Nanobody variants against a DUF86 domain-containing protein from Bacteroidales

Target sequence: MKDDRPYIDHILQAITKIRKYTENLTREEFENDELIQDAVIRNIEIIGEATKNLSKEFRKIHSNVPWRAMSGMRDKLIHDYVGIDFDVVWETIKEDMPILEDALKDL

Starting nanobody (both chains are numbered sequentially): QVQLVESGGGLVQPGGSLRLSCAASGFTISSFLMGWYRQAPGKQRELVARFLPRGKNKYADSVKGRFTISGDNAKNTVYLQMNSLKPEDTAVYYCNAATASNPYSFRLESYWGQGTQVTVSS

In silico complex, binder last:
């Protein structure tokens, strides 16, 4: 039987790191800090990959969680050739990640 | 067309109770992340409760033990039962629904009701 808990834990850890790295920054500070940007992007990749490893049954049971958006987060935020829209990344961090964290915390 | 219609606000004495309703149309509440927020005059909008039917519902510390969020899938409605109301609970209460409905976007889209006024005073 596939155990989904390690992947949920990885997602939550990644969200926690992203929020910690950015909690004391303004939008302008984030947009000008390449080191923090890289750390955030790495953790977004972890979220996406961990989400892809969740079982279909688990995702169906928790259908109110936007698994598709989470698994595609890297591909939609980060385009290898076009670059990264850090305004959208910032909005994702500040507005969406708290909602996702709450939805996953006690699963 | 996603719609959220709040009702149940009003004027109530300290210690009283109100039940807010958020009737949803255009989507099924079981497929969205539903919640209640409030905004007092001059303050930032804050989360009051988040509906997590397959986990633990989340509550702001200031309302824990007094407020209860629940949902009725058959009526497609989310409720906020507010007991032991205090003057500091006075605010406009907003229903929120969040989802990733746009296939070309990775952001959550939030939908908001118009809000319902709750006033707690003697």
């Amino acid at each position: 039987m596939k155990d989904d808990r390690p992947y949920i834990d990885h997602i939550l850890q990644a969200i926690t790191k992203i929020r910690k790295y950015t909690e004391n920054l303004t939008r302008e500070e984030f947009e000008n800090d390449e080191l923090i940007q890289d750390a955030v992007i790495r953790n977004i990749e972890i979220i996406g990959e961990a989400t892809k490893n969740l079982s279909k049954e688990f995702r169906k049971i928790h259908s109110n969680v936007p698994w598709r958006a989470m698994s595609g987060m890297r591909d939609k935020l980060i385009h290898d050739y076009v670059g990264i829209d850090f305004d959208v990344v910032w909005e994702t961090i500040k507005e969406d990640m708290p909602i996702l964290e709450d939805a996953l915390k006690d699963l | 067309q996603v719609q959220l219609v709040e009702s149940g606000g009003g004027l109530v004495q300290p210690g009283g109770s109100l039940r807010l309703s958020c009737a949803a149309s255009g989507f099924t509440i079981s497929s969205f992340l539903m919640g209640w927020y409030r905004q007092a005059p001059g303050k930032q909008r804050e989360l009051v409760a988040r509906f997590l039917p397959r986990g633990k519902n989340k509550y702001a510390d200031s309302v824990k033990g007094r407020f209860t969020i629940s949902g009725d899938n058959a009526k497609n409605t989310v409720y906020l039962q507010m007991n032991s109301l205090k003057p500091e609970d006075t605010a406009v209460y907003y229903c929120n629904a969040a989802t990733a409905s746009n296939p070309y976007s990775f952001r959550l889209e939030s939908y908001w009701g118009q809000g319902t006024q709750v006033t707690v005073s003697s």

All structures and outcomes here come from computed predictions, not from measurements.

1. In the nanobody's CDR3, Ala100 grazes target Pro66 and Ala69, and Pro103 grazes target Lys76. Does p.Ala100Ile/p.Pro103Glu improve predicted binding over the starting sequence? Result: No, predicted binding declines sharply. The variant has no reliable placement on the target. Branched isoleucine may need more room than alanine's spot offers, but the two replacements cannot be judged separately. The starting sequence remains the parent sequence.

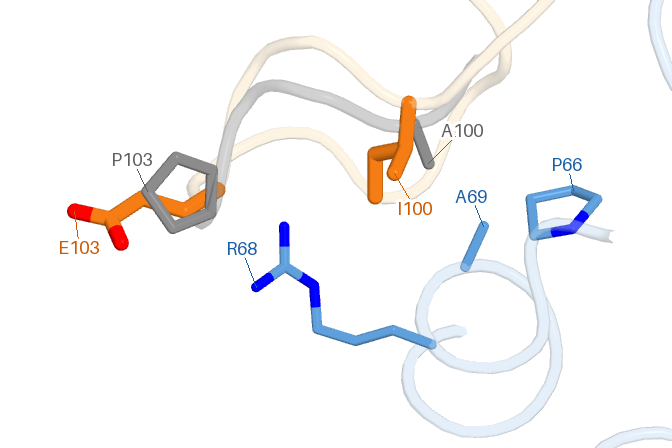
The p.Ala100Ile/p.Pro103Glu replacements near target Pro66, Arg68 and Ala69, with old side chains gray, new ones orange and target residues blue. In every panel, a dashed line is a polar contact in that particular model; the text counts only contacts that most of the models share.

2. Binder Ser31 in CDR1 brushes target Ser63 and Asn64, while Leu52 in CDR2 rests against target Asp102 and Ala103. Does p.Ser31Tyr/p.Leu52Ser gain or lose predicted affinity? Result: It loses a great deal, and the modelled complex becomes uncertain. Serine probably cannot cover the helix surface that leucine does, and tyrosine may also crowd the target's loop.

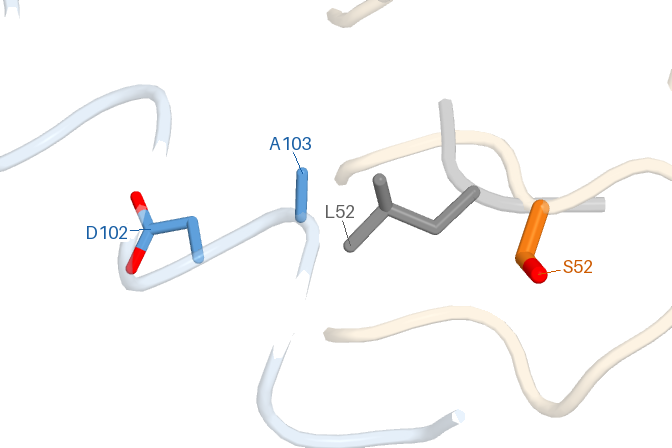
The p.Leu52Ser replacement beside target Asp102 and Ala103.

3. Binder Ser30 in CDR1 skims target Ser63 and Asn64. Arg107 in CDR3 lies against target Val88, Glu91, Thr92 and Asp96, with salt bridges to Glu91, Glu95 and Asp96. Is p.Ser30Tyr/p.Arg107Lys expected to hold the target more firmly than the parent sequence? Result: No, far less firmly. Tyr30 only grazes target Asn64. Lys107 keeps the bridges to Glu95 and Asp96 but loses the one to Glu91, along with most of the packing. Arginine's broad, flat tip probably spans this acidic patch better than a single amino group, though Tyr30 may share the blame.

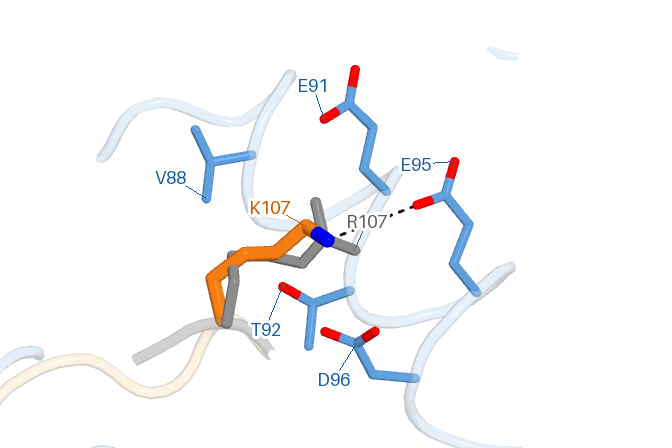
The p.Arg107Lys replacement among target Val88, Glu91, Thr92, Glu95 and Asp96.

4. Binder Leu52 covers target Asp102 and Ala103, and Phe106 in CDR3 nestles against target Met73, Lys76, Leu77 and Val88. Does p.Leu52Ile/p.Phe106Asp improve predicted binding? Result: No, it declines steeply, leaving no dependable binding arrangement. A carboxylate is costly to bury in a mostly oily patch, which makes the aspartate the likelier cause, although the isoleucine is not tested alone.

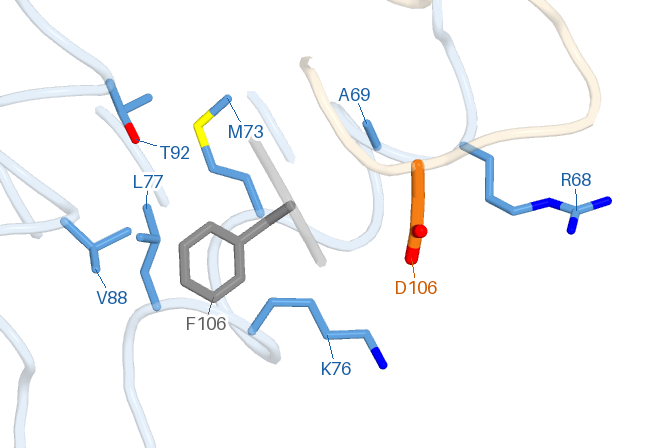
The p.Phe106Asp replacement, overlaid on the parent's pose, near target Met73, Lys76, Leu77 and Val88.

5. In CDR2, binder Arg50 lies along target Ile99 and forms a salt bridge with Asp102, while Pro53 just reaches target Asn64. Does p.Arg50Tyr/p.Pro53Asn gain or lose modelled affinity? Result: It loses heavily. Tyr50 hydrogen-bonds to the backbone of target Ile99 and meets Asp102 and Ala103, but the salt bridge is gone. Asn53 makes only glancing contact. Binder Leu52 comes off the helix, and Leu33 leaves target Ile99. The lost charge pair and a CDR2 loosened by removing proline could both contribute.

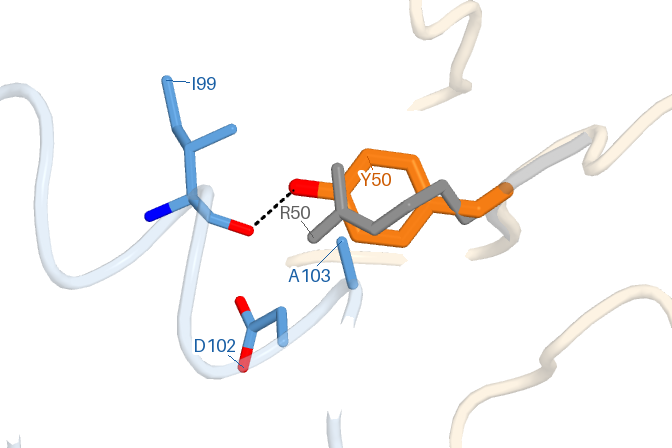
The p.Arg50Tyr replacement beside target Ile99, Asp102 and Ala103, with the old binder overlaid on the new pose.

6. Binder Lys58 in CDR2 forms another salt bridge to target Asp102, and Phe106 sits on target Met73, Lys76, Leu77 and Val88. Is the target predicted to be bound more firmly with p.Lys58Trp/p.Phe106Val? Result: No, much less firmly, and no trustworthy complex emerges. Valine is hydrophobic but probably too short to stand in for the ring. Tryptophan also trades a charge for bulk, so either replacement could be responsible.

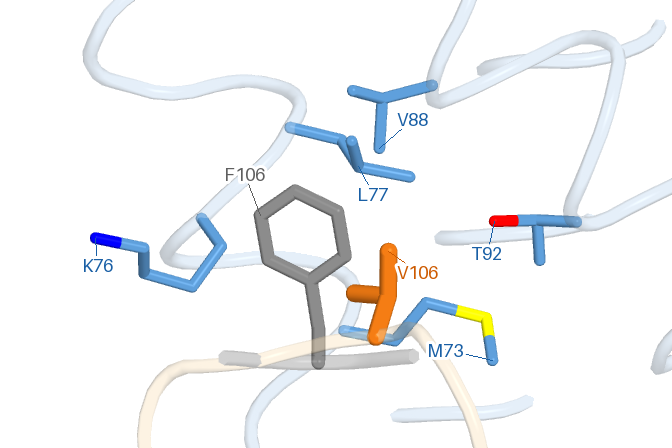
The p.Phe106Val replacement near target Met73, Lys76, Leu77, Val88 and Thr92.

7. Binder Gly55 in CDR2 lightly touches target Asp106, and Ala98 in CDR3 lightly touches target Ile99. Does p.Gly55Arg/p.Ala98Met improve computed binding? Result: No, it falls a long way, and the nanobody's position is unresolved. Both replacements put long side chains where there may be little space. Glycine may also allow a turn that other residues strain. The parent is still the starting sequence.

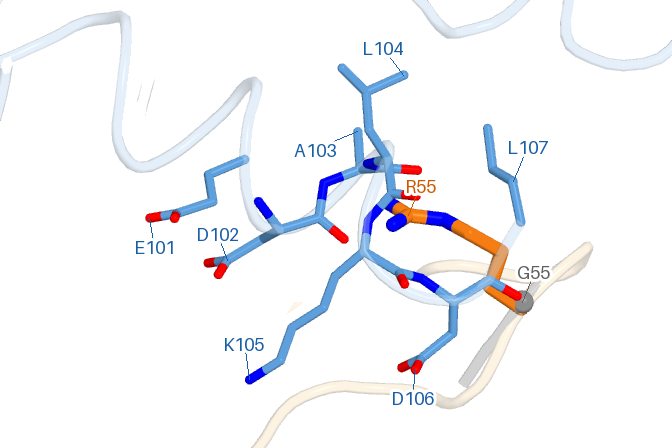
The p.Gly55Arg replacement, overlaid on the parent's pose, beside target residues Glu101 to Leu107.

8. Binder Lys56 in CDR2 leans on target Asp106, while Ser110 in CDR3 has no lasting contact. Does p.Lys56Asn/p.Ser110Gln gain or lose predicted affinity? Result: It gains, and becomes the parent sequence. Asn56 hydrogen-bonds to target Asp106 through both backbone and side chain, and the backbone of binder Arg54 joins in. Gln110 reaches target Ile99 and the backbone of Glu95, though binder Arg107 loses its Glu95 bridge. A short amide seems to suit the helix end, and a longer one to close a gap beside CDR3. Either or both may account for the gain.

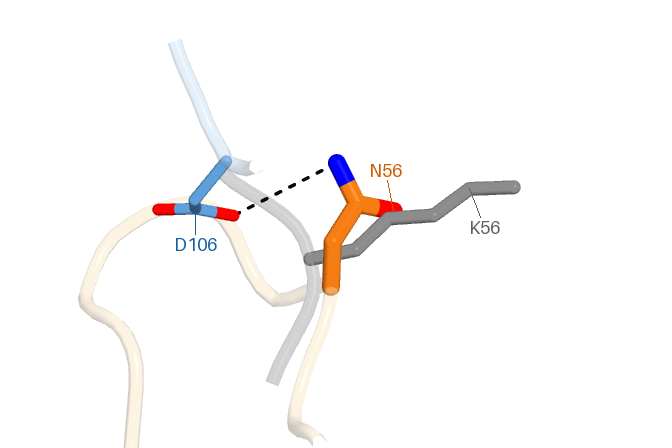
The p.Lys56Asn replacement beside target Asp106.

9. Binder Ser30 grazes target Asn64. Leu108 in CDR3 sits among target Pro66, Asp96, Ile99 and Leu100, its backbone hydrogen-bonded to Asp96. Is p.Ser30Ile/p.Leu108Thr predicted to bind more firmly than the parent sequence? Result: No, far less firmly. Ile30 still only grazes Asn64. Thr108 adds a hydrogen bond to target Asp96 but no longer reaches Ile99 or Leu100. The extra polar bond probably cannot pay for the lost hydrophobic packing, although a cost from Ile30 is not excluded.

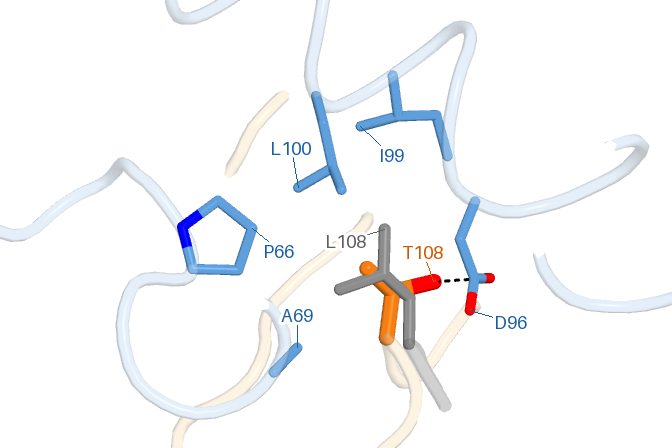
The p.Leu108Thr replacement among target Pro66, Ala69, Asp96, Ile99 and Leu100.

10. Binder Leu33 in CDR1 contacts target Ile99 and Ala103, and Asn102 in CDR3 has no consistent partner. Does p.Leu33Ile/p.Asn102Ser improve predicted binding? Result: No, it is on a par, and the parent stays. Ile33 keeps only Ile99, binder Leu52 picks up Ala103, and Ser102 brushes target Arg68. CDR2 gives up some contact with target Asp106 and Asn64. Both replacements preserve chemical character, which may be why they are tolerated.

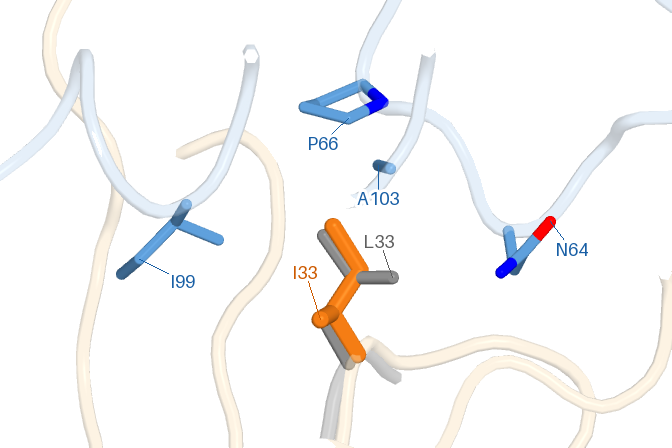
The p.Leu33Ile replacement near target Asn64, Pro66, Ile99 and Ala103.

11. In the parent sequence, binder Phe106 lies against target Lys76, Leu77 and Val88. Does p.Phe106Leu gain or lose computed affinity? Result: It loses affinity. Leu106 meets target Met73 and Lys76 but not Leu77 or Val88, and neighboring binder Arg107 drops a hydrogen bond to target Thr92. This single replacement suggests that hydrophobicity is not enough: the patch appears to need the ring's size and reach, consistent with the aspartate and valine variants.

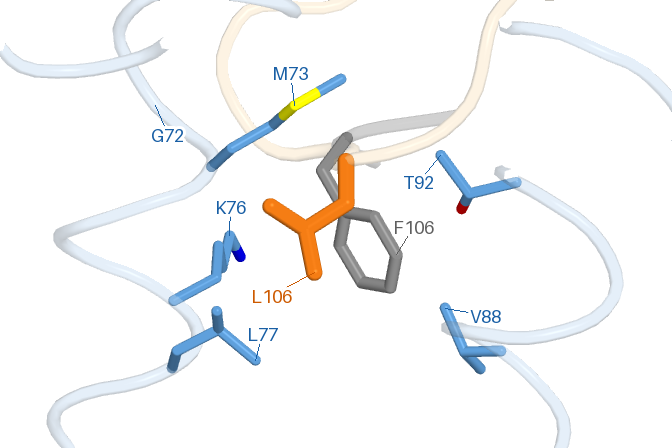
The p.Phe106Leu replacement near target Gly72, Met73, Lys76, Leu77, Val88 and Thr92.

12. Binder Asn56 hydrogen-bonds to target Asp106, and Phe106 contacts target Lys76, Leu77 and Val88. Is p.Asn56Arg/p.Phe106Leu modelled to grip more firmly than the parent sequence? Result: No, less firmly. Arg56 bonds instead to the backbone of target Ala103 and Lys105, while binder Leu52 and Arg54 let go of Asp106. Leu106 again misses target Leu77. Because the leucine is unfavorable alone, this shows only that arginine fails to rescue it.

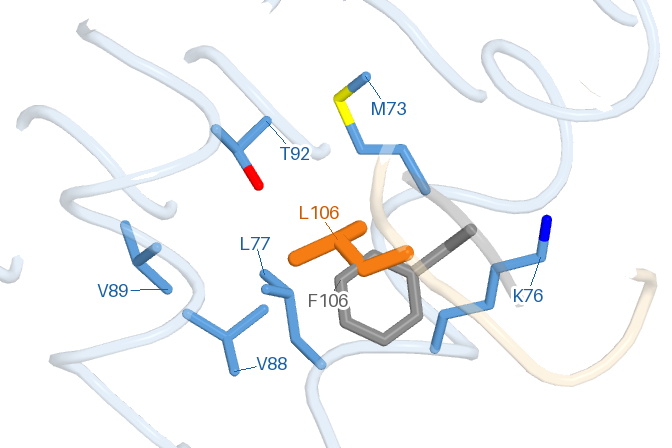
The p.Phe106Leu replacement near target Met73, Lys76, Leu77, Val88, Val89 and Thr92.

13. Binder Pro103 in CDR3 has only fleeting contact with target Arg68 and Lys76. Does p.Pro103Asp improve predicted binding? Result: Yes, it improves, and the variant becomes the parent sequence. Asp103 has no stable contact of its own, but adjacent binder Asn102 gains a hydrogen bond to target Arg68. The benefit may be indirect, from a freer loop or a negative charge facing a basic region. If so, the loss in variant 1, which also puts an acid here, may owe more to Ile100.

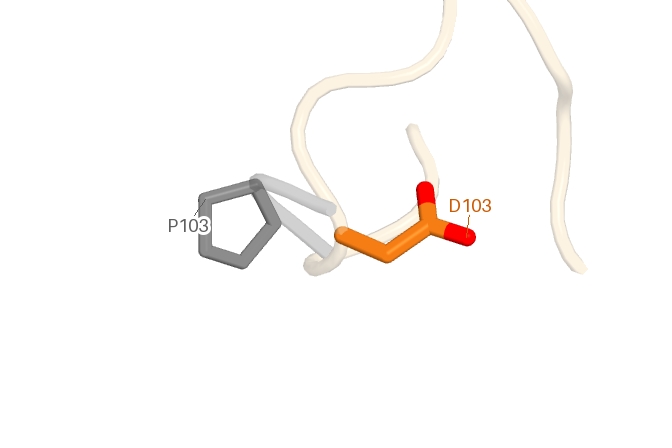
The p.Pro103Asp replacement, with the old binder overlaid on the new pose and no target residue near enough to draw.

14. Binder Ser31 skims target Ser63 and Asn64, and Leu33 now contacts target Asn64, Pro66, Ile99 and Ala103. Does p.Ser31Asn/p.Leu33Ile gain or lose predicted affinity? Result: It gains, and both replacements pass into the parent sequence. Asn31 hydrogen-bonds to target Ser63, and Ile33 keeps Pro66, Ile99 and Ala103. Binder Lys58 loses its salt bridge to target Asp102. Asparagine plausibly reaches the loop without tyrosine's bulk. Since Ile33 brings no gain in variant 10, Asn31 is the likelier contributor, though it is never isolated.

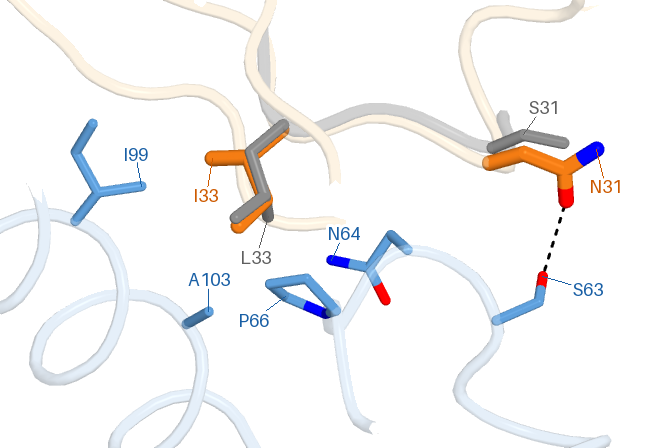
The p.Ser31Asn/p.Leu33Ile replacements near target Ser63, Asn64, Pro66, Ile99 and Ala103.

15. Binder Thr99 in CDR3 brushes target Pro66. Is p.Thr99Phe expected to bind more firmly than the parent sequence? Result: No, less firmly. The ring finds no steady partner on the target. The contacts do not explain the decline; the added bulk may disturb the loop's shape.

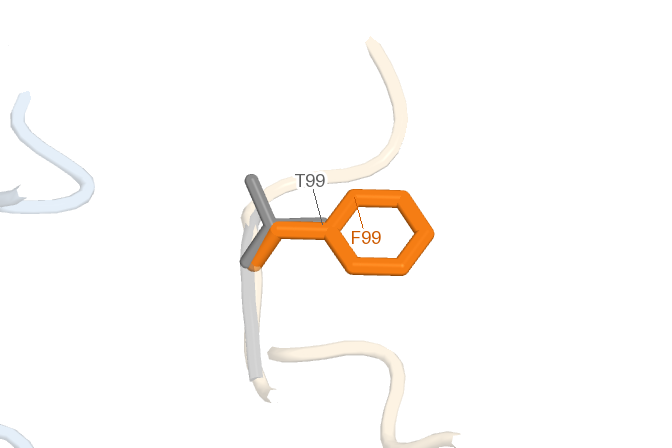
The p.Thr99Phe replacement, with no target residue near enough to draw.

16. Binder Asn102 now only grazes target Arg68. Does p.Asn102Ser improve modelled binding? Result: No, it is about level, so the parent keeps asparagine. Ser102 grazes the same residue. Binder Arg107 regains its bridge to target Glu95, while Phe106 slips off target Leu77. Either small polar residue seems adequate at this edge position.

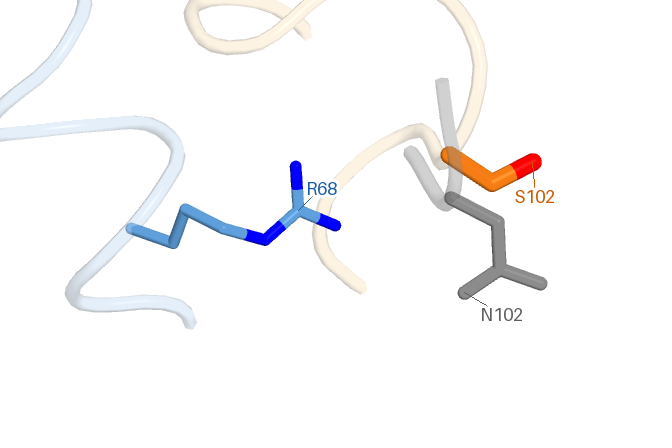
The p.Asn102Ser replacement beside target Arg68.

17. Binder Asn102 sits lightly against target Arg68, and Asp103 has no persistent contact. Does p.Asn102Ser/p.Asp103Pro gain or lose predicted affinity? Result: It loses affinity. Neither new residue engages the target steadily, and binder Ala100 pulls away from target Arg68 and Ala69. Serine alone is neutral, so the restored proline is the probable cause. This agrees with variant 13 and suggests that position 103 affects how CDR3 settles.

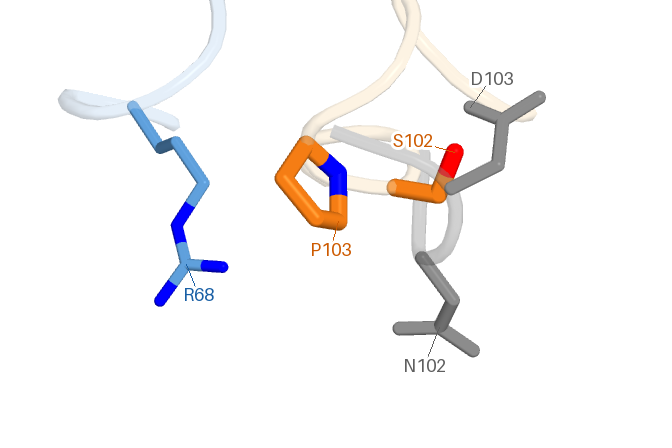
The p.Asn102Ser/p.Asp103Pro replacements near target Arg68.

18. Binder Phe32 in CDR1 makes slight contact with target Asn64. Is p.Phe32Tyr predicted to hold the target more firmly? Result: No, about as firmly, and it is not kept. Tyr32 makes the same slight contact, so its hydroxyl apparently finds nothing useful to bond with.

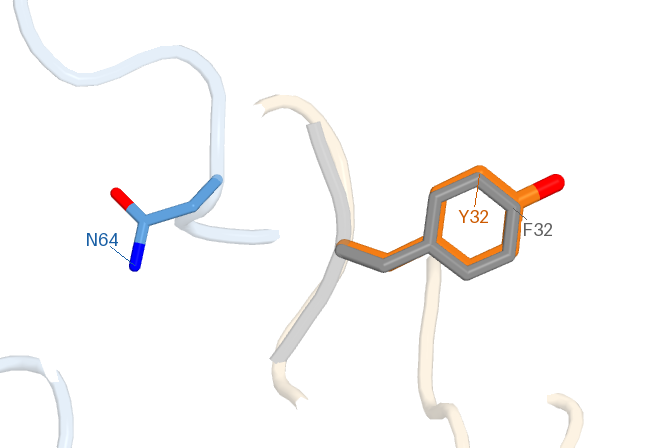
The p.Phe32Tyr replacement beside target Asn64.

The best design is variant 14, which carries p.Ser31Asn/p.Leu33Ile/p.Lys56Asn/p.Pro103Asp/p.Ser110Gln. It is predicted to bind far better than the starting nanobody, with a confidently modelled interface.

Final sequence: QVQLVESGGGLVQPGGSLRLSCAASGFTISNFIMGWYRQAPGKQRELVARFLPRGNNKYADSVKGRFTISGDNAKNTVYLQMNSLKPEDTAVYYCNAATASNDYSFRLEQYWGQGTQVTVSS

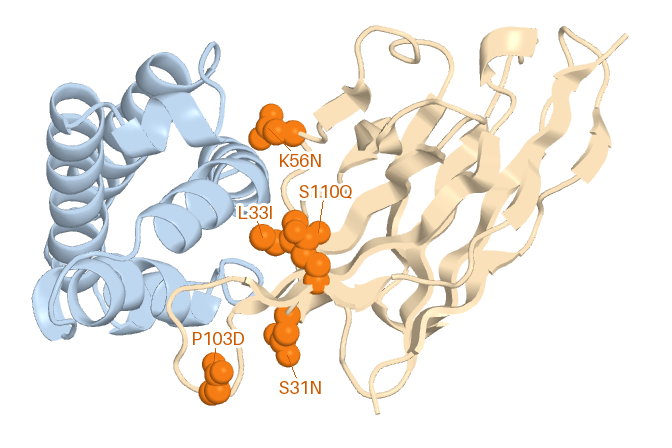
The whole final complex, with the target pale blue, the binder pale orange and side chains that differ from the start as orange spheres.

For this target, the predictions favor a core built on three consecutive CDR3 residues. Binder position 106 wants an aromatic ring against target Met73, Lys76, Leu77 and Val88. Position 107 appears to want arginine for target Glu91 and Asp96, and position 108 a leucine-sized hydrophobe among target Pro66, Ile99 and Leu100. Of these, only the preference at 106 is tested by a single replacement.

Around that core, the favored binder has Arg50 paired with target Asp102, and aliphatic side chains at 33 and 52 along the helix bearing Ile99 and Ala103. Amides suit the rim: binder Asn31 at target Ser63, Asn56 at target Asp106, and Gln110 at target Ile99. Aspartate is preferred to proline at binder position 103, despite having no steady contact, while positions 32 and 102 tolerate conservative replacements.

The predictions argue against shrinking the hydrophobic anchors, making them polar, or giving up the arginines at 50 and 107. They also disfavor phenylalanine at binder position 99 and, on weaker evidence from paired replacements, bulky side chains at 30, 31, 55, 58, 98 and 100.